# Nanobody mutants against a phosphotransferase

The target was a phosphotransferase (possibly one domain of it) from unclassified Candidatus Epulonipiscium.

Target sequence: METFMILLPSMQDVQKFVNNISKINSDCDLICKRYIVDAKSLLGILSLDMSSPLELRIYSYDEDMKELIKEFLVE

Starting nanobody, numbered sequentially along the chain: QVQLVETGGGLVQTGGSLRLSCKASGRTSSINAYGWFRQAPGKERDFVAKINVESGSTTYADSVKGRFTISRDNASNMVYLLMNNLKPEDTAVYYCAALAAYKVSPYRYKLKSYWGQGTQVTVSS

The predicted pose of the binder on its target:
Amino acid sequence: METFMILLPSMQDVQKFVNNISKINSDCDLICKRYIVDAKSLLGILSLDMSSPLELRIYSYDEDMKELIKEFLVE
Amino acid sequence: QVQLVETGGGLVQTGGSLRLSCKASGRTSSINAYGWFRQAPGKERDFVAKINVESGSTTYADSVKGRFTISRDNASNMVYLLMNNLKPEDTAVYYCAALAAYKVSPYRYKLKSYWGQGTQVTVSS
Repeated sequence: METFMILLPSMQDVQKFVNNISKINSDCDLICKRYIVDAKSLLGILSLDMSSPLELRIYSYDEDMKELIKEFLVE
Repeated sequence: QVQLVETGGGLVQTGGSLRLSCKASGRTSSINAYGWFRQAPGKERDFVAKINVESGSTTYADSVKGRFTISRDNASNMVYLLMNNLKPEDTAVYYCAALAAYKVSPYRYKLKSYWGQGTQVTVSS
């Protein structure tokens, strides 16, 4: 399992993120404060507070997957 | 534990109007948000509109802004999508969705999505 901090400041970033994360062959969660959502669920993500960074968890991480998420990483 | 049933789909002419309804039942007190999505044949399911239960704030896809209105009746657990000035490209199966919160620890909730069966909307030229 690997964790990352990501930022999704616009609706366009959210849609691009969901498209990319859906190509990852692993369960993925986004965590914000007390809420956990499926990272592949657009409705779930839109219900989070996106003004601050989100914790992304990829449970069966492969280093090849980083290319799909790196544009959203904080730092 | 949340069931959603869509009604109100049908055939309508270009420029026409239609109102979709979604009845939520089961553990409806746990629902944080409702949404409408649509899927045309051979395409991915697209976001249409969302309403937050607590704040009442709404979000729309650019393709439907100014034409579609999502609303909710808390007392009846009904969610509506009013579709005005319909176009042939609005033809799709429309799905109601709900996002429900479940406690997984003393201070943590998991949000789970629930989906209806869909209702067909067909807009003829």

All structures and binding outcomes here were computed, and none was measured.

## S113E

The binder's CDR3 residue Ser113 hydrogen-bonded to target Ser41. S113E was predicted to bind better than the starting design and became the best design so far. Glutamate kept the bond, and its longer, charged side chain may have made a better acceptor.

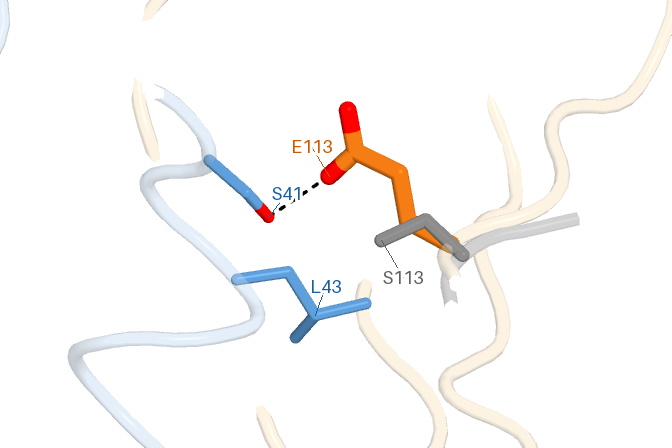
S113E beside target Ser41 and Leu43, with the old side chain gray, the new one orange and target residues blue. Throughout, dashed lines are the polar contacts of just the one model drawn; only those that persist from model to model count as bonds in the text.

## L111Q

Leu111 in CDR3 packed against target Tyr35 and Val37 and made a backbone hydrogen bond with Ile36. L111Q loosened the modelled hold relative to the best design so far. Glutamine kept these contacts and added a hydrogen bond to target Ser47, but a polar amide probably suited the hydrophobic surroundings less well.

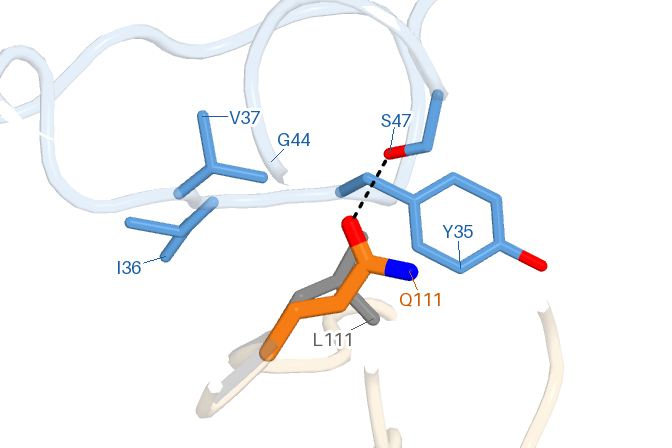
L111Q with target Tyr35, Ile36, Val37 and Ser47.

## R108E+K110G

In CDR3, Arg108 lay against target Arg34 and Ile36, close to the like-charged Arg57, while Lys110 only grazed Ile36. The mutant was predicted to be a far weaker binder than the best design so far. No reliable binding mode emerged, so contacts could not explain the loss, and neither mutation could be singled out.

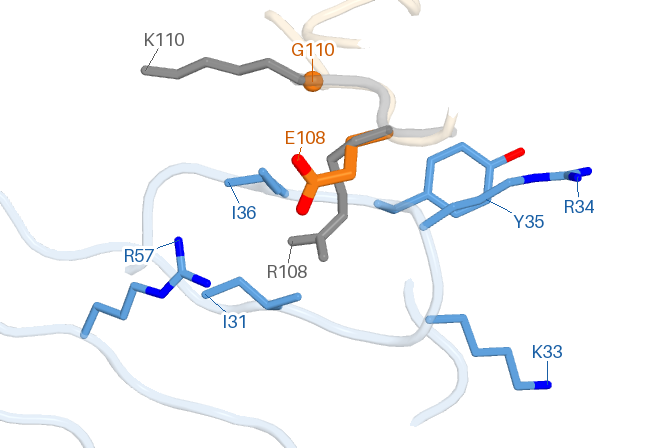
R108E+K110G near target Arg34, Ile36 and Arg57.

## L99S+R108L

Leu99 in CDR3 rested on the target's helical Leu43 and Gly44, and Arg108 on its Arg34 and Ile36. This mutant was a worse predicted binder than the best design so far. Leu108 kept arginine's packing partners. Ser99 hydrogen-bonded to target Ser47 but lost Gly44, and binder Lys50 came off Leu43. Thinner packing on the helix was a plausible cause, though the mutations were not separated.

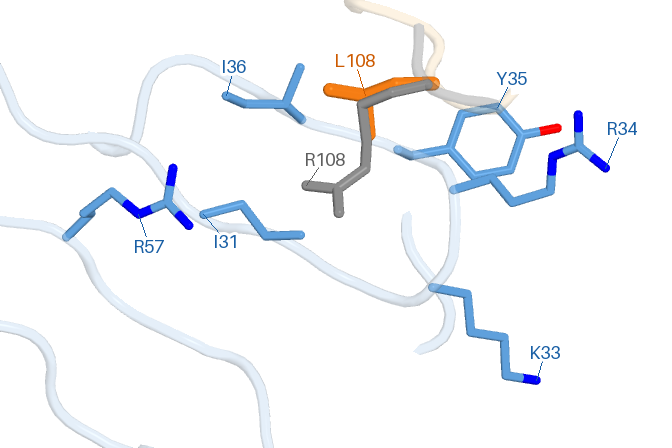
R108L near target Arg34, Ile36 and Arg57.

## L111D

Aspartate replaced the binder leucine that sat against target Tyr35 and Val37. L111D left the computed grip much looser than that of the best design so far. The mutant had no dependable pose, possibly because burying a charge against nonpolar side chains was too costly.

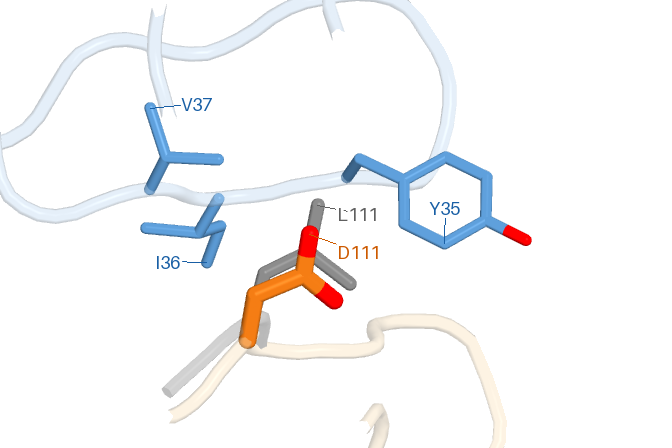
L111D beside target Tyr35, Ile36 and Val37.

## G35Y

Binder Gly35, in CDR1, only brushed target Leu43. Against the best design so far, G35Y was expected to be much the weaker binder. It could not be placed confidently on the target, and the added ring may have crowded the approach to Leu43.

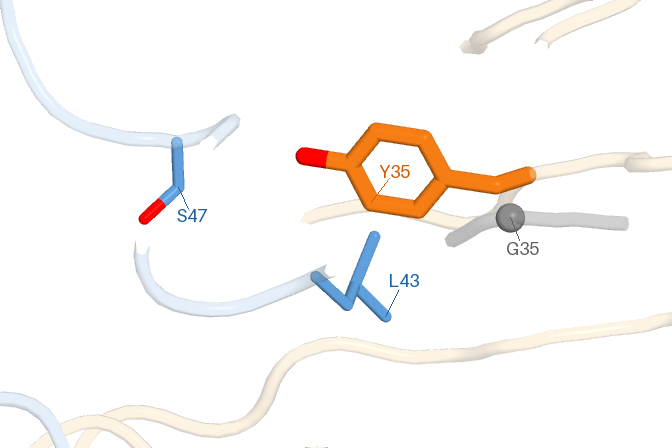
G35Y near target Leu43 and Ser47.

## G35Y+L111I

This mutant replaced both binder Gly35, at the edge of target Leu43, and Leu111, against target Tyr35 and Val37. It was predicted to bind worse than the best design so far. Ile111 kept leucine's contacts, and the binder's Tyr35 and Glu113 packed on Leu43. However, framework Phe47 lost target Met11 and Leu46, and Lys50 lost Leu43, suggesting that the ring fitted only by displacing its neighbors. The contacts did not explain why this pair fared less badly than G35Y alone.

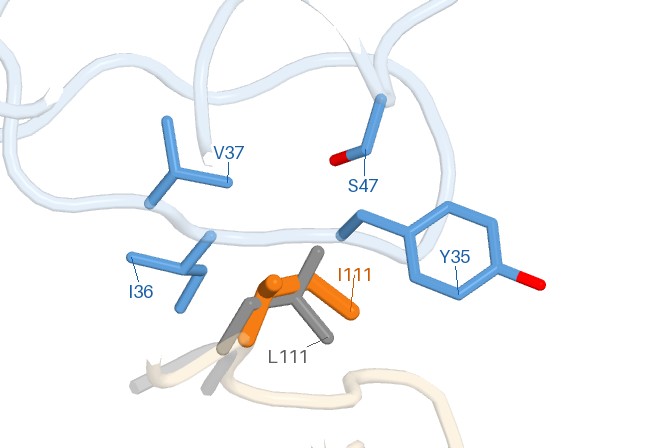
L111I with target Tyr35, Ile36, Val37 and Ser47.

## L111G

This mutation removed the binder side chain lying against target Tyr35 and Val37. The predicted hold was looser than in the best design so far. The backbone bond to target Ile36 survived but the packing vanished, implying that the leucine side chain itself contributed.

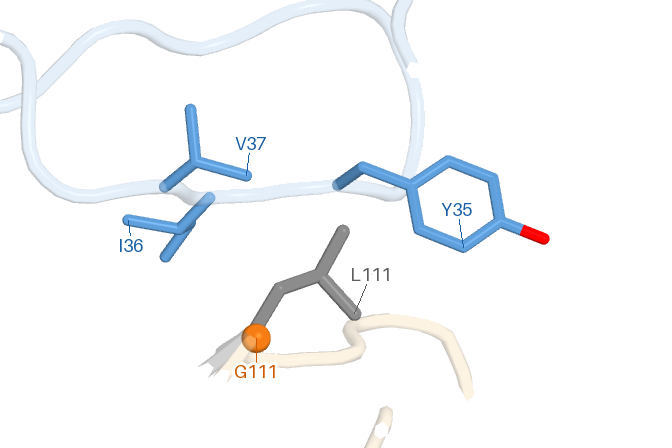
L111G beside target Tyr35, Ile36 and Val37.

## L99Y

Binder Leu99 covered target Leu43 and Gly44. L99Y was modelled as a far weaker binder than the best design so far. No convincing complex was obtained, perhaps because the ring was too large to nestle against the helix.

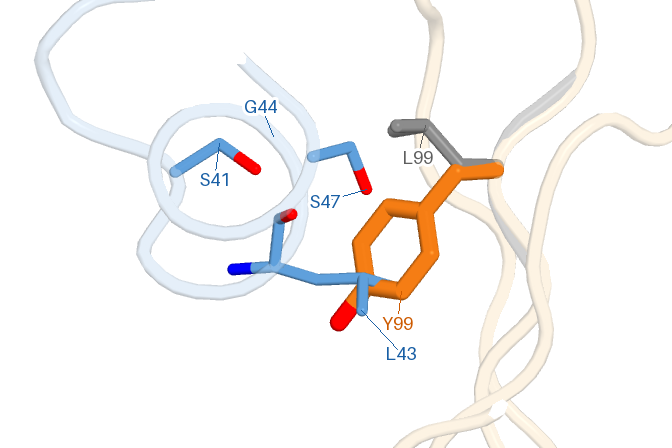
L99Y laid onto the earlier design's pose, near target Leu43, Gly44 and Ser47.

## K110R

Binder Lys110 made only glancing contact with target Ile36. K110R was a better predicted binder than the best design so far and was carried forward. Arg110 formed a salt bridge with target Asp29, probably helped by the reach of its broad guanidinium group.

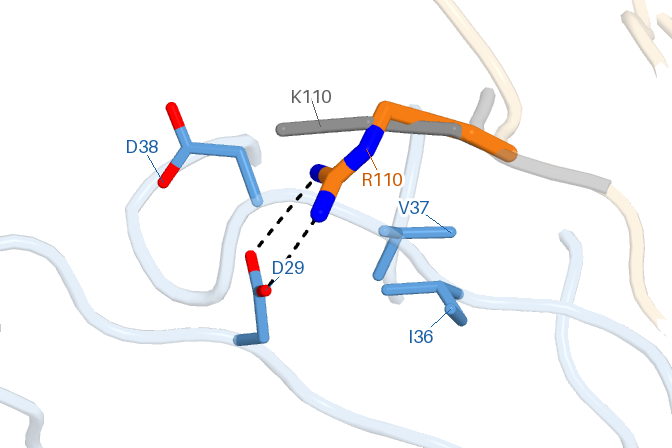
K110R with target Asp29, Ile36, Val37 and Asp38.

## A33N+Y107D

Ala33 in CDR1 had no consistent target contact, and Tyr107 in CDR3 skimmed target Arg34. The pair tightened the computed hold over the best design so far, and both were kept. Asn33 packed on target Ser47, Asp107 still only skimmed Arg34, and binder Arg108 gained a hydrogen bond to the target's Lys33 backbone. The added packing, or a negative charge near this basic loop, may have helped, but neither mutation was tried alone.

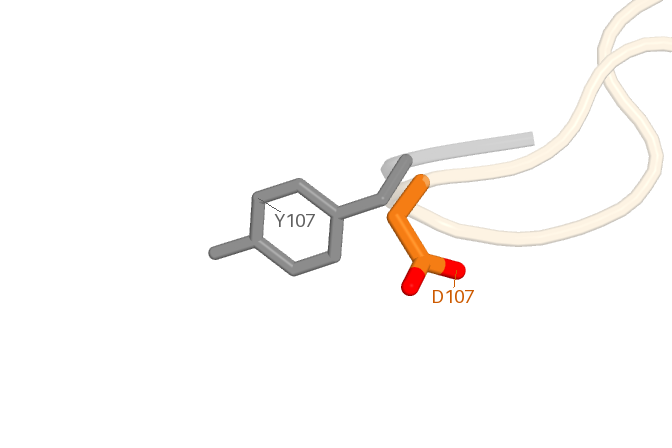
Y107D, with no target residue near enough to be drawn.

## N33G+G35S

Binder Asn33 rested on target Ser47, and Gly35 brushed Leu43. Versus the best design so far, the mutant was predicted to be the weaker binder. Gly33 lost Ser47, while Ser35 remained marginal. Binder Ala97, Glu113 and Trp115 gained contact with Leu43 as Lys50 lost it, and Arg108 lost its bond to target Lys33. This suggested a less favorable seating, attributable to neither mutation individually.

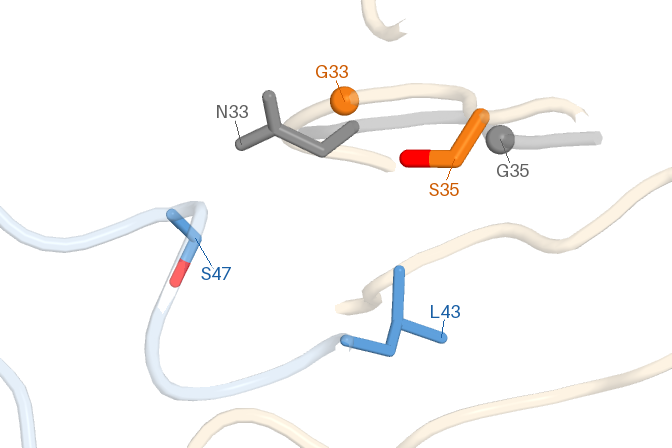
N33G+G35S near target Leu43 and Ser47.

## N32A

Asn32 in CDR1 lightly touched target Tyr35. N32A was expected to bind worse than the best design so far. Ala32 had no lasting target contact, and binder Arg108 again lost its bond to target Lys33. The asparagine may have supported the loops' shape, since its small contact hardly explained the result.

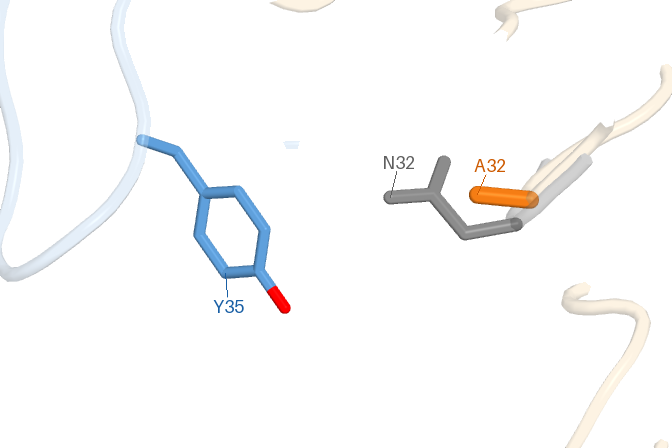
N32A beside target Tyr35.

## L99H

Histidine replaced the binder leucine over target Leu43 and Gly44. L99H left the modelled hold far looser than in the best design so far. His99 kept both contacts and hydrogen-bonded to the Gly44 backbone, while binder Tyr109 lost its packing on target Arg34. These shifts seemed small for such a loss, but a rigid, polar ring probably fitted the helix poorly.

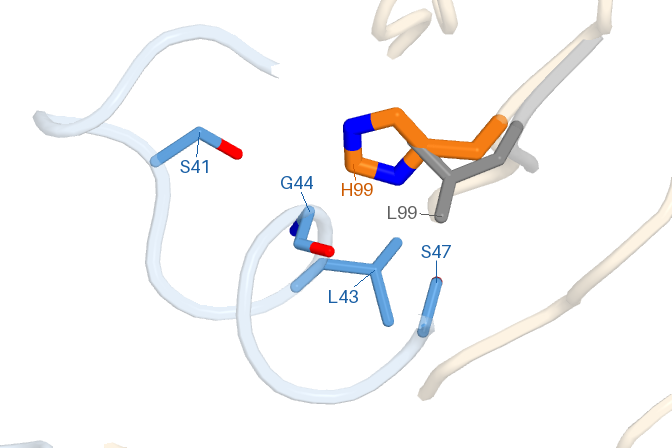
L99H with target Leu43, Gly44 and Ser47.

## R108S

Binder Arg108 hydrogen-bonded to the target's Lys33 backbone and packed on Arg34 and Ile36, near Arg57. R108S was predicted to bind about as well as the best design so far and was not adopted. Ser108 lost the bond and most of the packing. Either these mattered little, or relief from repulsion by Arg57 offset them.

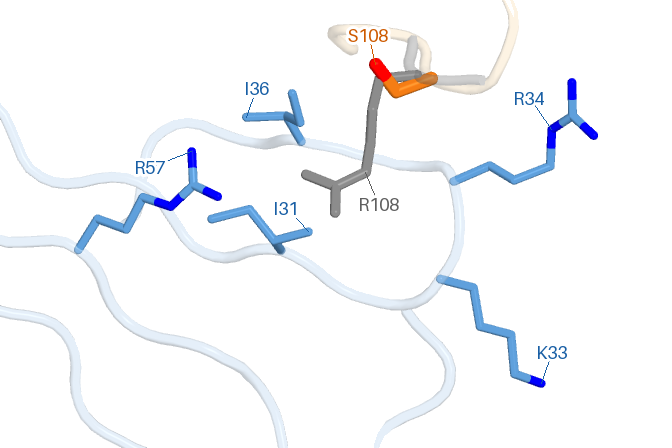
R108S near target Lys33, Arg34, Ile36 and Arg57.

## R110Y

Binder Arg110 formed the salt bridge with target Asp29. R110Y was a roughly equal predicted binder to the best design so far, so arginine stayed. Tyr110 packed on target Ile36 and Val37, which apparently made up for the lost charge pair.

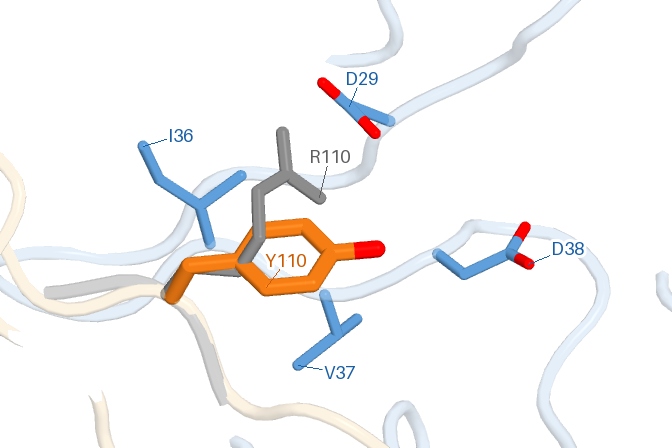
R110Y with target Asp29, Ile36, Val37 and Asp38.

## Final design

The best design overall carried A33N+Y107D+K110R+S113E. It had a confidently modelled interface and was predicted to bind far better than the starting nanobody.

Final sequence: QVQLVETGGGLVQTGGSLRLSCKASGRTSSINNYGWFRQAPGKERDFVAKINVESGSTTYADSVKGRFTISRDNASNMVYLLMNNLKPEDTAVYYCAALAAYKVSPDRYRLKEYWGQGTQVTVSS

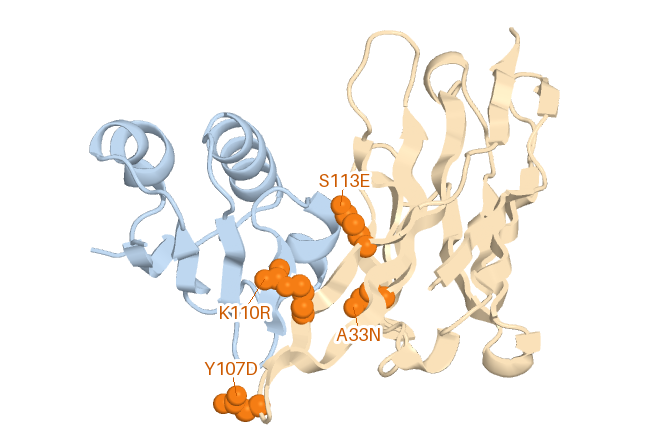
The final complex, with the target pale blue, the binder pale orange and side chains differing from the start as orange spheres.

## What the target wanted

The predictions favored a binder that covered two surfaces. On the target's helices, binder Phe37, Phe47, Lys50 and Leu99 packed around Met11, Leu42, Leu43, Gly44 and Leu46. Along the target's Arg34 to Val37 stretch, Tyr109 and Leu111 combined backbone hydrogen bonds with side-chain packing.

Leucine was preferred at binder positions 99 and 111, and glycine at 35. Rings at 99 or 35, and polar, charged or absent side chains at 111, were disfavored. New hydrogen bonds did not compensate for replacing either leucine.

Around this core, the predictions favored Glu113 facing target Ser41, arginine or tyrosine at 110, retention of Asn32, and Asn33 together with Asp107. Position 108 tolerated serine, although glutamate there combined with glycine at 110 was strongly disfavored.